The target is an archaeal polymerase nucleotidyl transferase domain-containing protein.

Target sequence, possibly a single domain of the protein: MRVLDEWVERAKMIEGWRGWSRKIADAAADVLGDDVEVYVFGSAPRGEAIAASDVDILIVKENVPSEKSNRTEIKLEIERKAGLPKTHPFEIHIVDREEAVTYINHIRESLIRVR

Starting nanobody binder, numbered sequentially along the chain: QVQLVESGGGLVQAGDSLRLSCAASGRTFSGYPMGWFRQALGKEREFVAVINWNGGTTYYTDSVKGRFTISRDNAKNTVYLQMNSLKPEDTAVYYCARVRAFLYSDGNYNELADYWGQGTQVTVSS

In silico complex, binder last:
């Protein structure tokens, strides 16, 4: 059944989040430049993820464009370069350094630095 | 600060080749994507080509595919645009720019560029 297969693939990607986050981080550097910082947070690194969970990726880059459409284009390019399928559990957040401080303060949990 | 200086423009005949150079200052060049743009008289500046930080991936606007080649030499802090089979419609001021992202599309590169060169004139006579 197509819906069941989708949940199985999603769960496999969540279980393999470490390998995928590395691919995402490498893609982020290729797209944004080698000074990008990448972090993972949420239920997957806490060992609490289920098939419906997201794996949150925070990508921090100085001088990130402010326009939402530009950030969406950058996100899509990172997903393509990382080899992610159209549907996947990774929630990619692209922020500048000032936004990152605010974001981290609201997360209130440990971040795992990938890059 | 990042400074970009283009050179190599000139007057050539249709069918000729020309190589543009863009000398950049500072380490921030080698870690960033770079692009070439052009602005014809009376037109908006348009994207021509982009190259990722290490030179491994390139993307071109359709009108120059197969004729133009972007390359970079990070040891020399220089970006190049090799322009072959030049046409009168290639006549423009050519600008080098540092861009904040490499995209596999014509994208919004004018909005993604954060440093621009002064430009070099390329004129292709028929």
């Amino acid at each position: 059944m197509r819906v069941l297969d989708e949940w199985v693939e999603r769960a496999k990607m969540i279980e393999g989040w470490r390998g995928w986050s590395r691919k995402i981080a490498d893609a982020a550097a290729d797209v944004l430049g080698d000074d990008v910082e990448v972090y993972v947070f949420g239920s997957a690194p806490r060992g609490e993820a289920i098939a419906a969970s997201d794996v949150d990726i925070l990508i921090v880059k100085e001088n990130v464009p402010s326009e939402k459409s530009n950030r969406t284009e950058i996100k899509l390019e990172i997903e393509r370069k990382a080899g992610l399928p159209k549907t996947h559990p990774f929630e990619i957040h692209i922020v500048d350094r000032e936004e990152a401080v605010t974001y981290i303060n609201h997360i209130r949990e440990s971040l795992i630095r990938v890059r | 600060q990042v400074q970009l200086v283009e050179s190599g423009g000139g007057l050539v005949q249709a069918g000729d080749s020309l190589r543009l150079s863009c000398a950049a200052s500072g380490r921030t060049f080698s870690g960033y994507p770079m692009g070439w743009f052009r602005q014809a008289l009376g037109k908006e500046r348009e994207f021509v080509a982009v190259i990722n930080w290490n030179g491994g991936t390139t993307y071109y606007t359709d009108s120059v595919k197969g004729r133009f080649t972007i390359s970079r030499d990070n040891a020399k802090n220089t970006v190049y645009l090799q322009m072959n089979s030049l046409k009168p419609e290639d006549t423009a001021v050519y600008y080098c720019a540092r861009v904040r992202a490499f995209l596999y599309s014509d994208g919004n590169y004018n909005e993604l560029a954060d440093y621009w060169g002064q430009g070099t004139q390329v004129t292709v006579s028929s």

All structures and binding outcomes described here are computed predictions rather than measurements.

The first candidate carries T57S in the binder's CDR2. The starting design has no reliable placement on the target, so the contacts of T57 are unknown. The mutation is predicted to strengthen binding, and this candidate becomes the parent sequence. S57, a methyl group smaller, only grazes target K81, which does little to explain the gain.

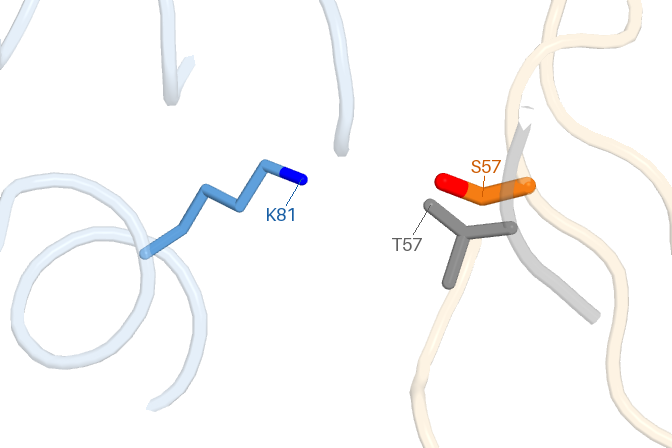
T57S beside target K81, with the old side chain in gray, the new one in orange and the target in blue. Dashes in these pictures mark polar contacts in a single prediction; a bond that most other predictions lack is treated as absent in the text.

W53S replaces a CDR2 tryptophan that rests against target loop residues G33 and D34. It is predicted to weaken binding greatly, and the parent sequence stands. The candidate has no dependable pose, suggesting that this parent relies on the broad indole ring to seat CDR2.

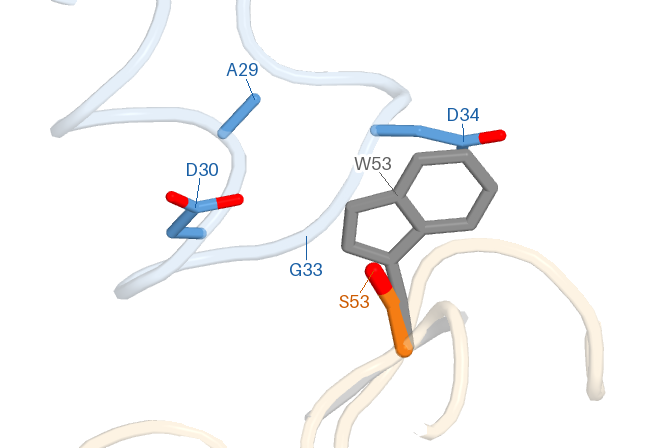
W53S overlaid on the parent's pose, with target A29, D30, G33 and D34.

In CDR3, R100V changes an arginine that lies against target N63 and P65 and hydrogen bonds to the N63 backbone. The mutation is predicted to be damaging and is dropped. No clear binding arrangement emerges; the short, beta-branched valine may be unable to reach this target loop.

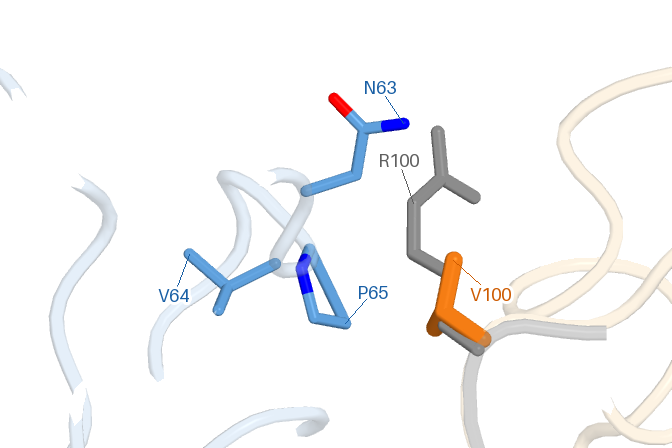
R100V near target N63, V64 and P65.

R98Y alters another CDR3 arginine, one that only brushes target N63. Binding is predicted to weaken, so R98 stays. The candidate cannot be placed with confidence, a result that so light a contact does not explain.

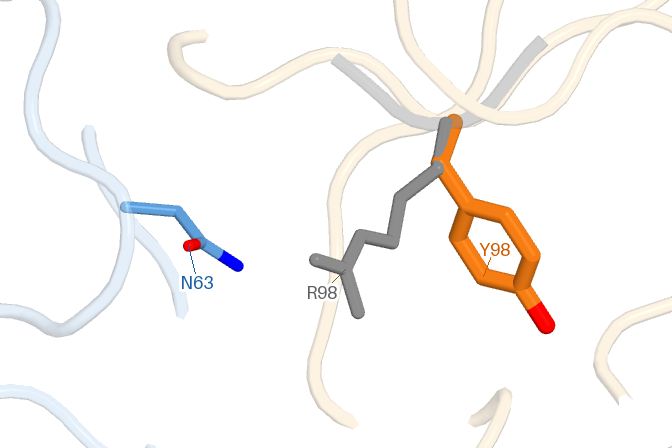
R98Y with target N63.

Y115G removes a CDR3 side chain that has no consistent contact with the target. This is predicted to be tolerated, with essentially no change, and the parent sequence is retained. Glycine makes no lasting contact either, so the position probably contributes little to the interface.

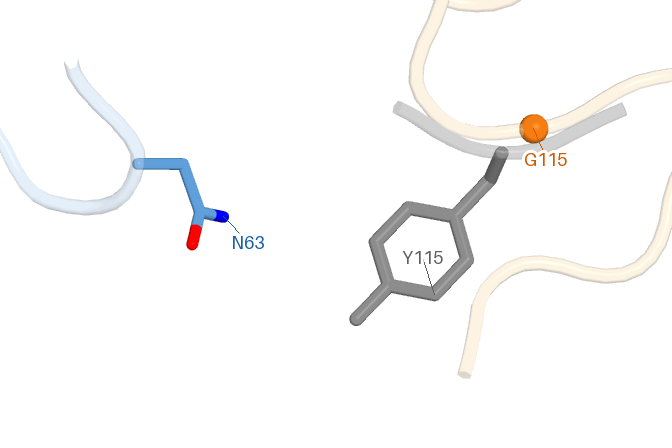
Y115G shown relative to target N63.

A101I enlarges a CDR3 alanine that sits against I74 in a target helix. The prediction is that it weakens binding severely, and it is set aside. With no trustworthy pose, the cause can only be inferred: alanine may already fill the available space, leaving none for isoleucine.

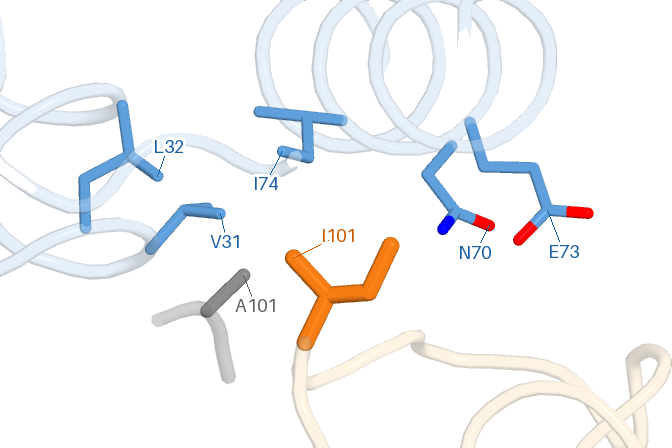
A101I among target V31, L32, N70, E73 and I74.

In CDR1, P33I replaces a proline in contact with target L32. It is predicted to be highly damaging, and proline remains. The binder's placement becomes uncertain, possibly because a bulkier side chain crowds the target helix around L32.

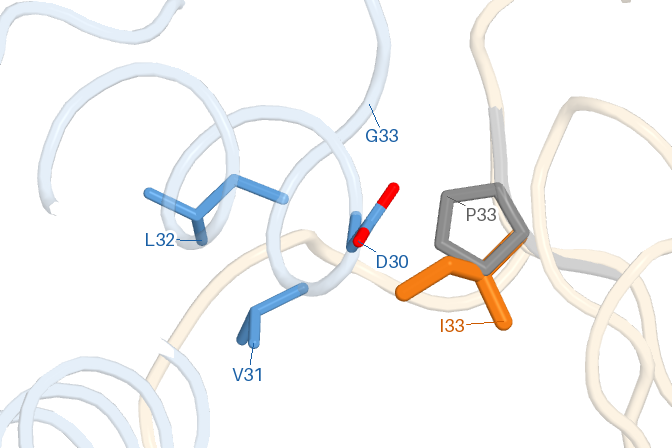
P33I superimposed on the parent's pose, beside target D30, V31, L32 and G33.

R100L returns to the binder arginine that contacts target P65 and bonds to the backbone of target N63. This mutation is predicted to strengthen binding greatly and joins T57S in the parent sequence. L100 lies along target N63, V64 and P65. Elsewhere, the backbone of binder G31 trades its hydrogen bond to target D34 for one to target K61, binder Y32 and R98 gain hydrogen bonds to target N63, and binder E111 loses its bond to target N70. Leucine probably suits the nonpolar surface of the loop and lets the binder settle differently. Since valine is predicted to be damaging here, reach and shape seem to matter along with hydrophobicity.

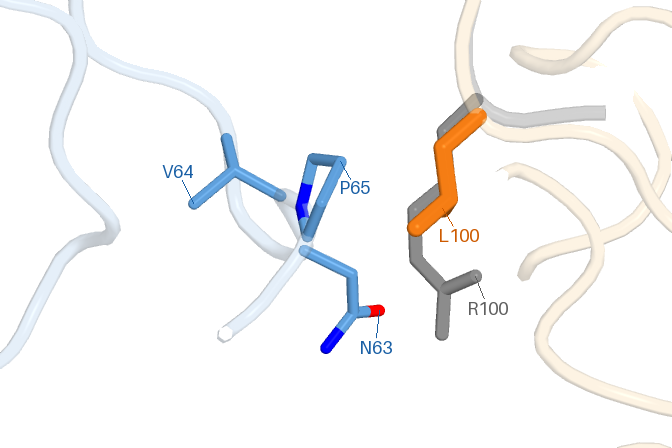
R100L with target N63, V64 and P65.

L112A shortens a CDR3 leucine that leans on target N70. A large weakening of binding is predicted, and the mutation is not kept. The candidate lacks a well-defined pose. Leucine's bulk may be needed to cover this part of the target helix, or to hold CDR3 in shape.

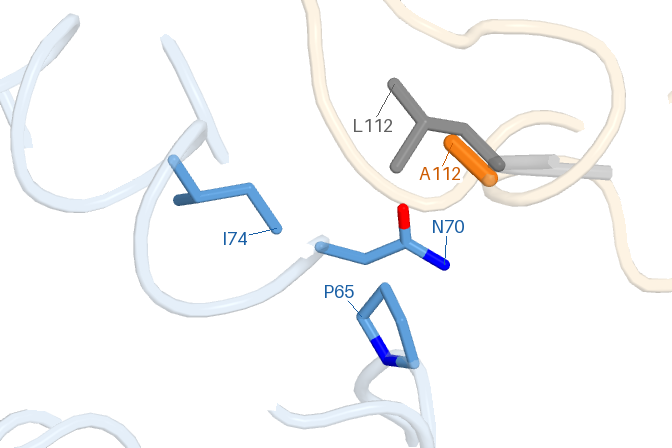
L112A near target P65, N70 and I74.

W53S is now made in the parent sequence containing L100, where the tryptophan still rests on target G33 and D34. Here it is predicted to be advantageous, and it is carried forward. S53 hydrogen bonds to the backbone of target D34, binder N52 and S57 gain hydrogen bonds to target D30, and binder F102 settles against target V31. Binder R98 loses its bond to target N63, and binder Y104 its packing against target K81. The small serine plausibly lets CDR2 approach closely enough for polar contacts. Only R100L separates this candidate from the earlier W53S candidate, so L100 may provide the anchoring that makes the tryptophan dispensable.

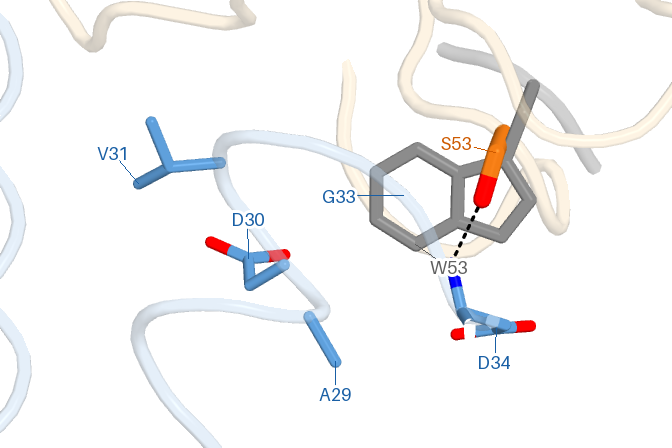
W53S with target A29, D30, V31, G33 and D34.

Y104D changes a CDR3 tyrosine that hydrogen bonds to target D30 and K81, lies against target E77 and bonds to that glutamate through its own backbone. The mutation is predicted to be very damaging, and the parent sequence is unchanged. No reliable complex is obtained. Aspartate gives up the ring and would put a negative charge near the target's acidic D30 and E77, and either change could be responsible.

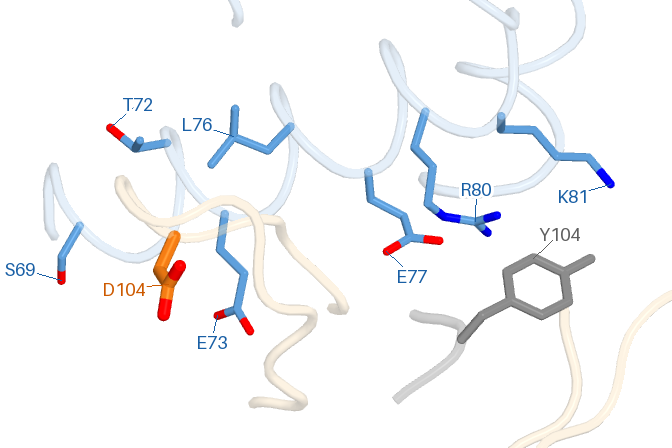
Y104D laid over the parent's pose, with target residues including E73, E77, R80 and K81.

Y104F removes only the hydroxyl from the same tyrosine, the partner of target D30, E77 and K81. It is predicted to be tolerated but brings no clear gain, so tyrosine stays. F104 packs against all of those residues, while binder N52 and S57 lose their hydrogen bonds to target D30. Taken with Y104D, this suggests that the ring matters more than the hydroxyl.

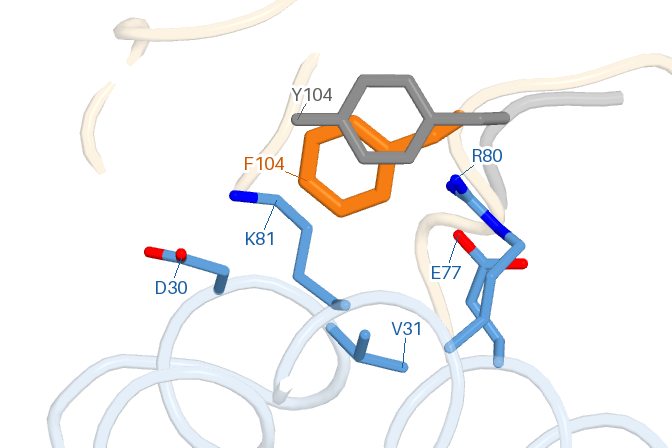
Y104F among target D30, V31, E77, R80 and K81.

In CDR2, N52V replaces an asparagine that hydrogen bonds to target D30. Binding is predicted to weaken sharply, and the candidate is discarded. Its position on the target is unresolved. Valine's side chain cannot donate a hydrogen bond and is probably a poor neighbor for the carboxylate.

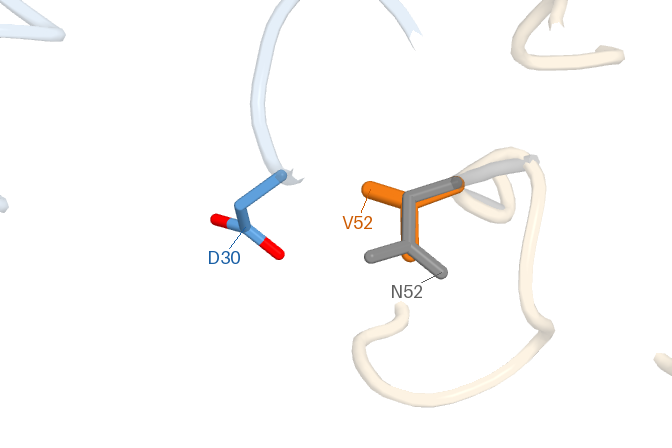
N52V overlaid on the parent's pose next to target D30.

P33W puts tryptophan in place of the CDR1 proline, which in this parent only skims target V31 and L32. It is predicted to be severely damaging and is not adopted. As with isoleucine, no convincing pose results, which points to a lack of room for large side chains.

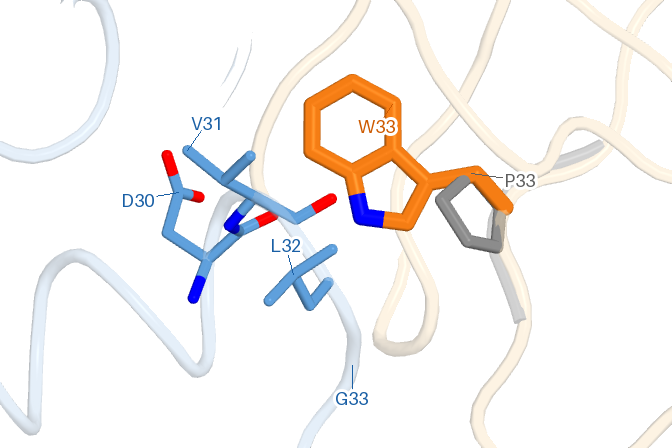
P33W superimposed on the parent's pose, with target D30, V31, L32 and G33.

N52R introduces a positive charge where the binder's asparagine bonds to target D30. The mutation is predicted to weaken binding, and N52 is retained. R52 lies against target D30 and forms salt bridges with it and with target D34. Binder R98 regains its bond to target N63, and binder Y104 its packing on target K81. However, binder S53 and S57 lose their hydrogen bonds, and binder F102 no longer packs against target V31. The long arginine seems to match the local charge at the expense of its neighbors' close fit.

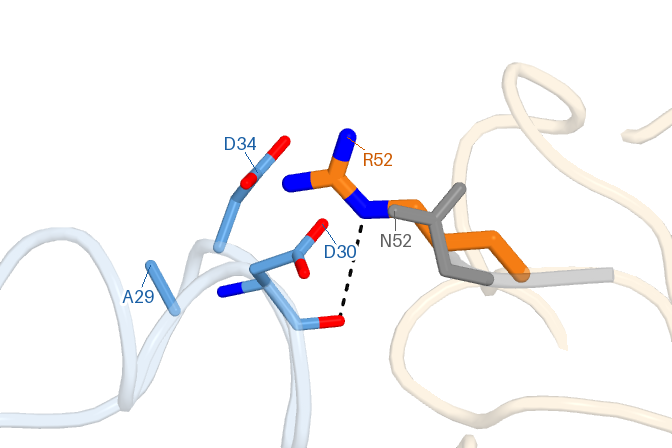
N52R near target A29, D30 and D34.

R98Y is tried in the current parent sequence, where the arginine again makes only glancing contact with target N63. This time it is predicted to weaken binding greatly, and arginine stays. The candidate has no dependable pose. The contacts offer no explanation, though R98 may support CDR3 from its place at the base of the loop.

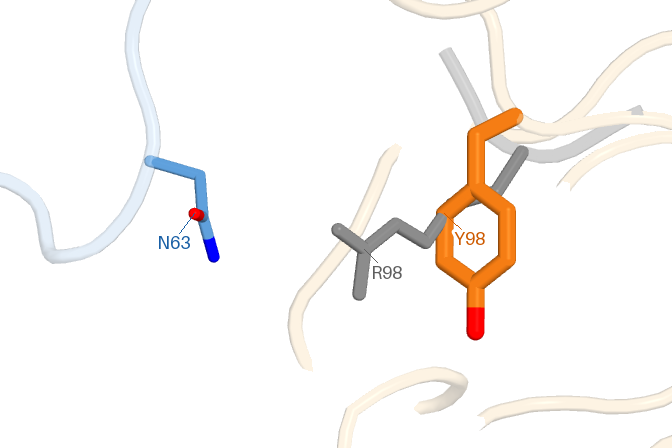
R98Y laid over the parent's pose beside target N63.

Y32E changes a CDR1 tyrosine that rests on target K61 and N63 and hydrogen bonds to the latter. It is predicted to be highly damaging, leaving the parent sequence as it is. The binder can no longer be placed reliably. Glutamate might in principle pair with target K61, but it lacks the ring's packing surface and may be repelled by target E62.

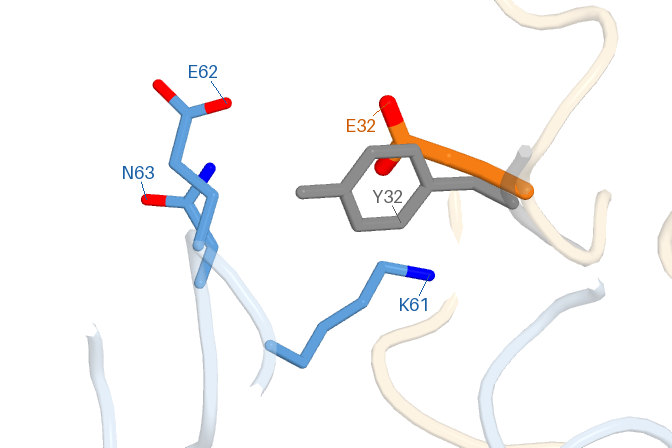
Y32E overlaid on the parent's pose, with target K61, E62 and N63.

P33A substitutes alanine for the binder proline that lightly touches target V31 and L32. Binding is predicted to stay about the same, and the mutation is not carried forward. A33 has no persistent target contact. Binder Y104 gains packing against target K81, while binder S53 and S57 lose their hydrogen bonds to target D34 and D30, respectively. Compared with isoleucine and tryptophan, alanine suggests that small size matters more here than proline's rigidity.

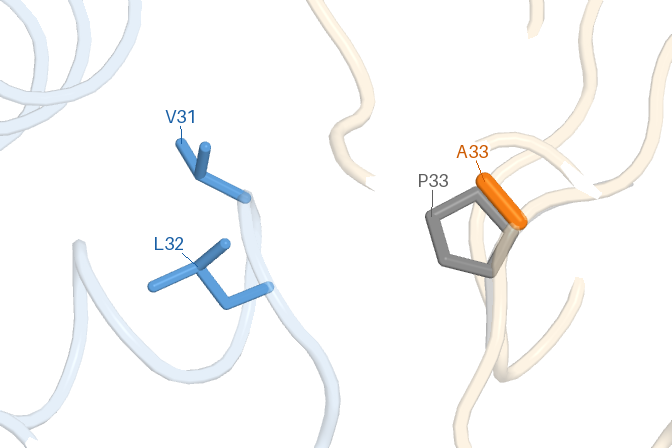
P33A with target V31 and L32.

The best design overall carries W53S, S57 from T57S, and R100L. Together these mutations are predicted to strengthen binding greatly over the start, and the interface is modelled with confidence.

Final sequence: QVQLVESGGGLVQAGDSLRLSCAASGRTFSGYPMGWFRQALGKEREFVAVINSNGGSTYYTDSVKGRFTISRDNAKNTVYLQMNSLKPEDTAVYYCARVLAFLYSDGNYNELADYWGQGTQVTVSS

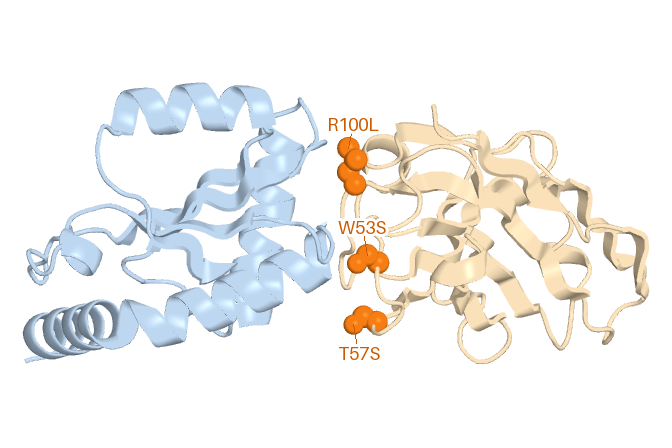
The whole final complex, with the target in pale blue, the binder in pale orange and the side chains that differ from the start as orange spheres.

The predictions favor a binder that covers the target's K61 to P65 loop with leucine at position 100 and tyrosine at 32, while the backbone of binder G31 bonds to target K61. Against the target's helices, they favor a small alanine at binder position 101 on target I74, leucine at 112 on target N70, and an aromatic ring, tyrosine or phenylalanine, at 104 by target E77 and K81. In the final model, binder F102 also packs and forms a backbone hydrogen bond with target V31, binder L103 lies on target E73 and E77, and binder E111 again bonds to target N70, though no candidate varies these positions.

Around target D30 and D34, the preference is for compact polar side chains: binder N52, S53 and S57, with serine at 53 favored only once L100 is present. Binder position 33 is best kept small and R98 left in place despite their light contacts, whereas position 115 tolerates losing its side chain. The predictions argue against added bulk at binder positions 33 and 101, acidic residues at 32 and 104, valine at 52 and 100, tyrosine at 98 and alanine at 112. They also disfavor arginine at 52, even with the salt bridges it forms.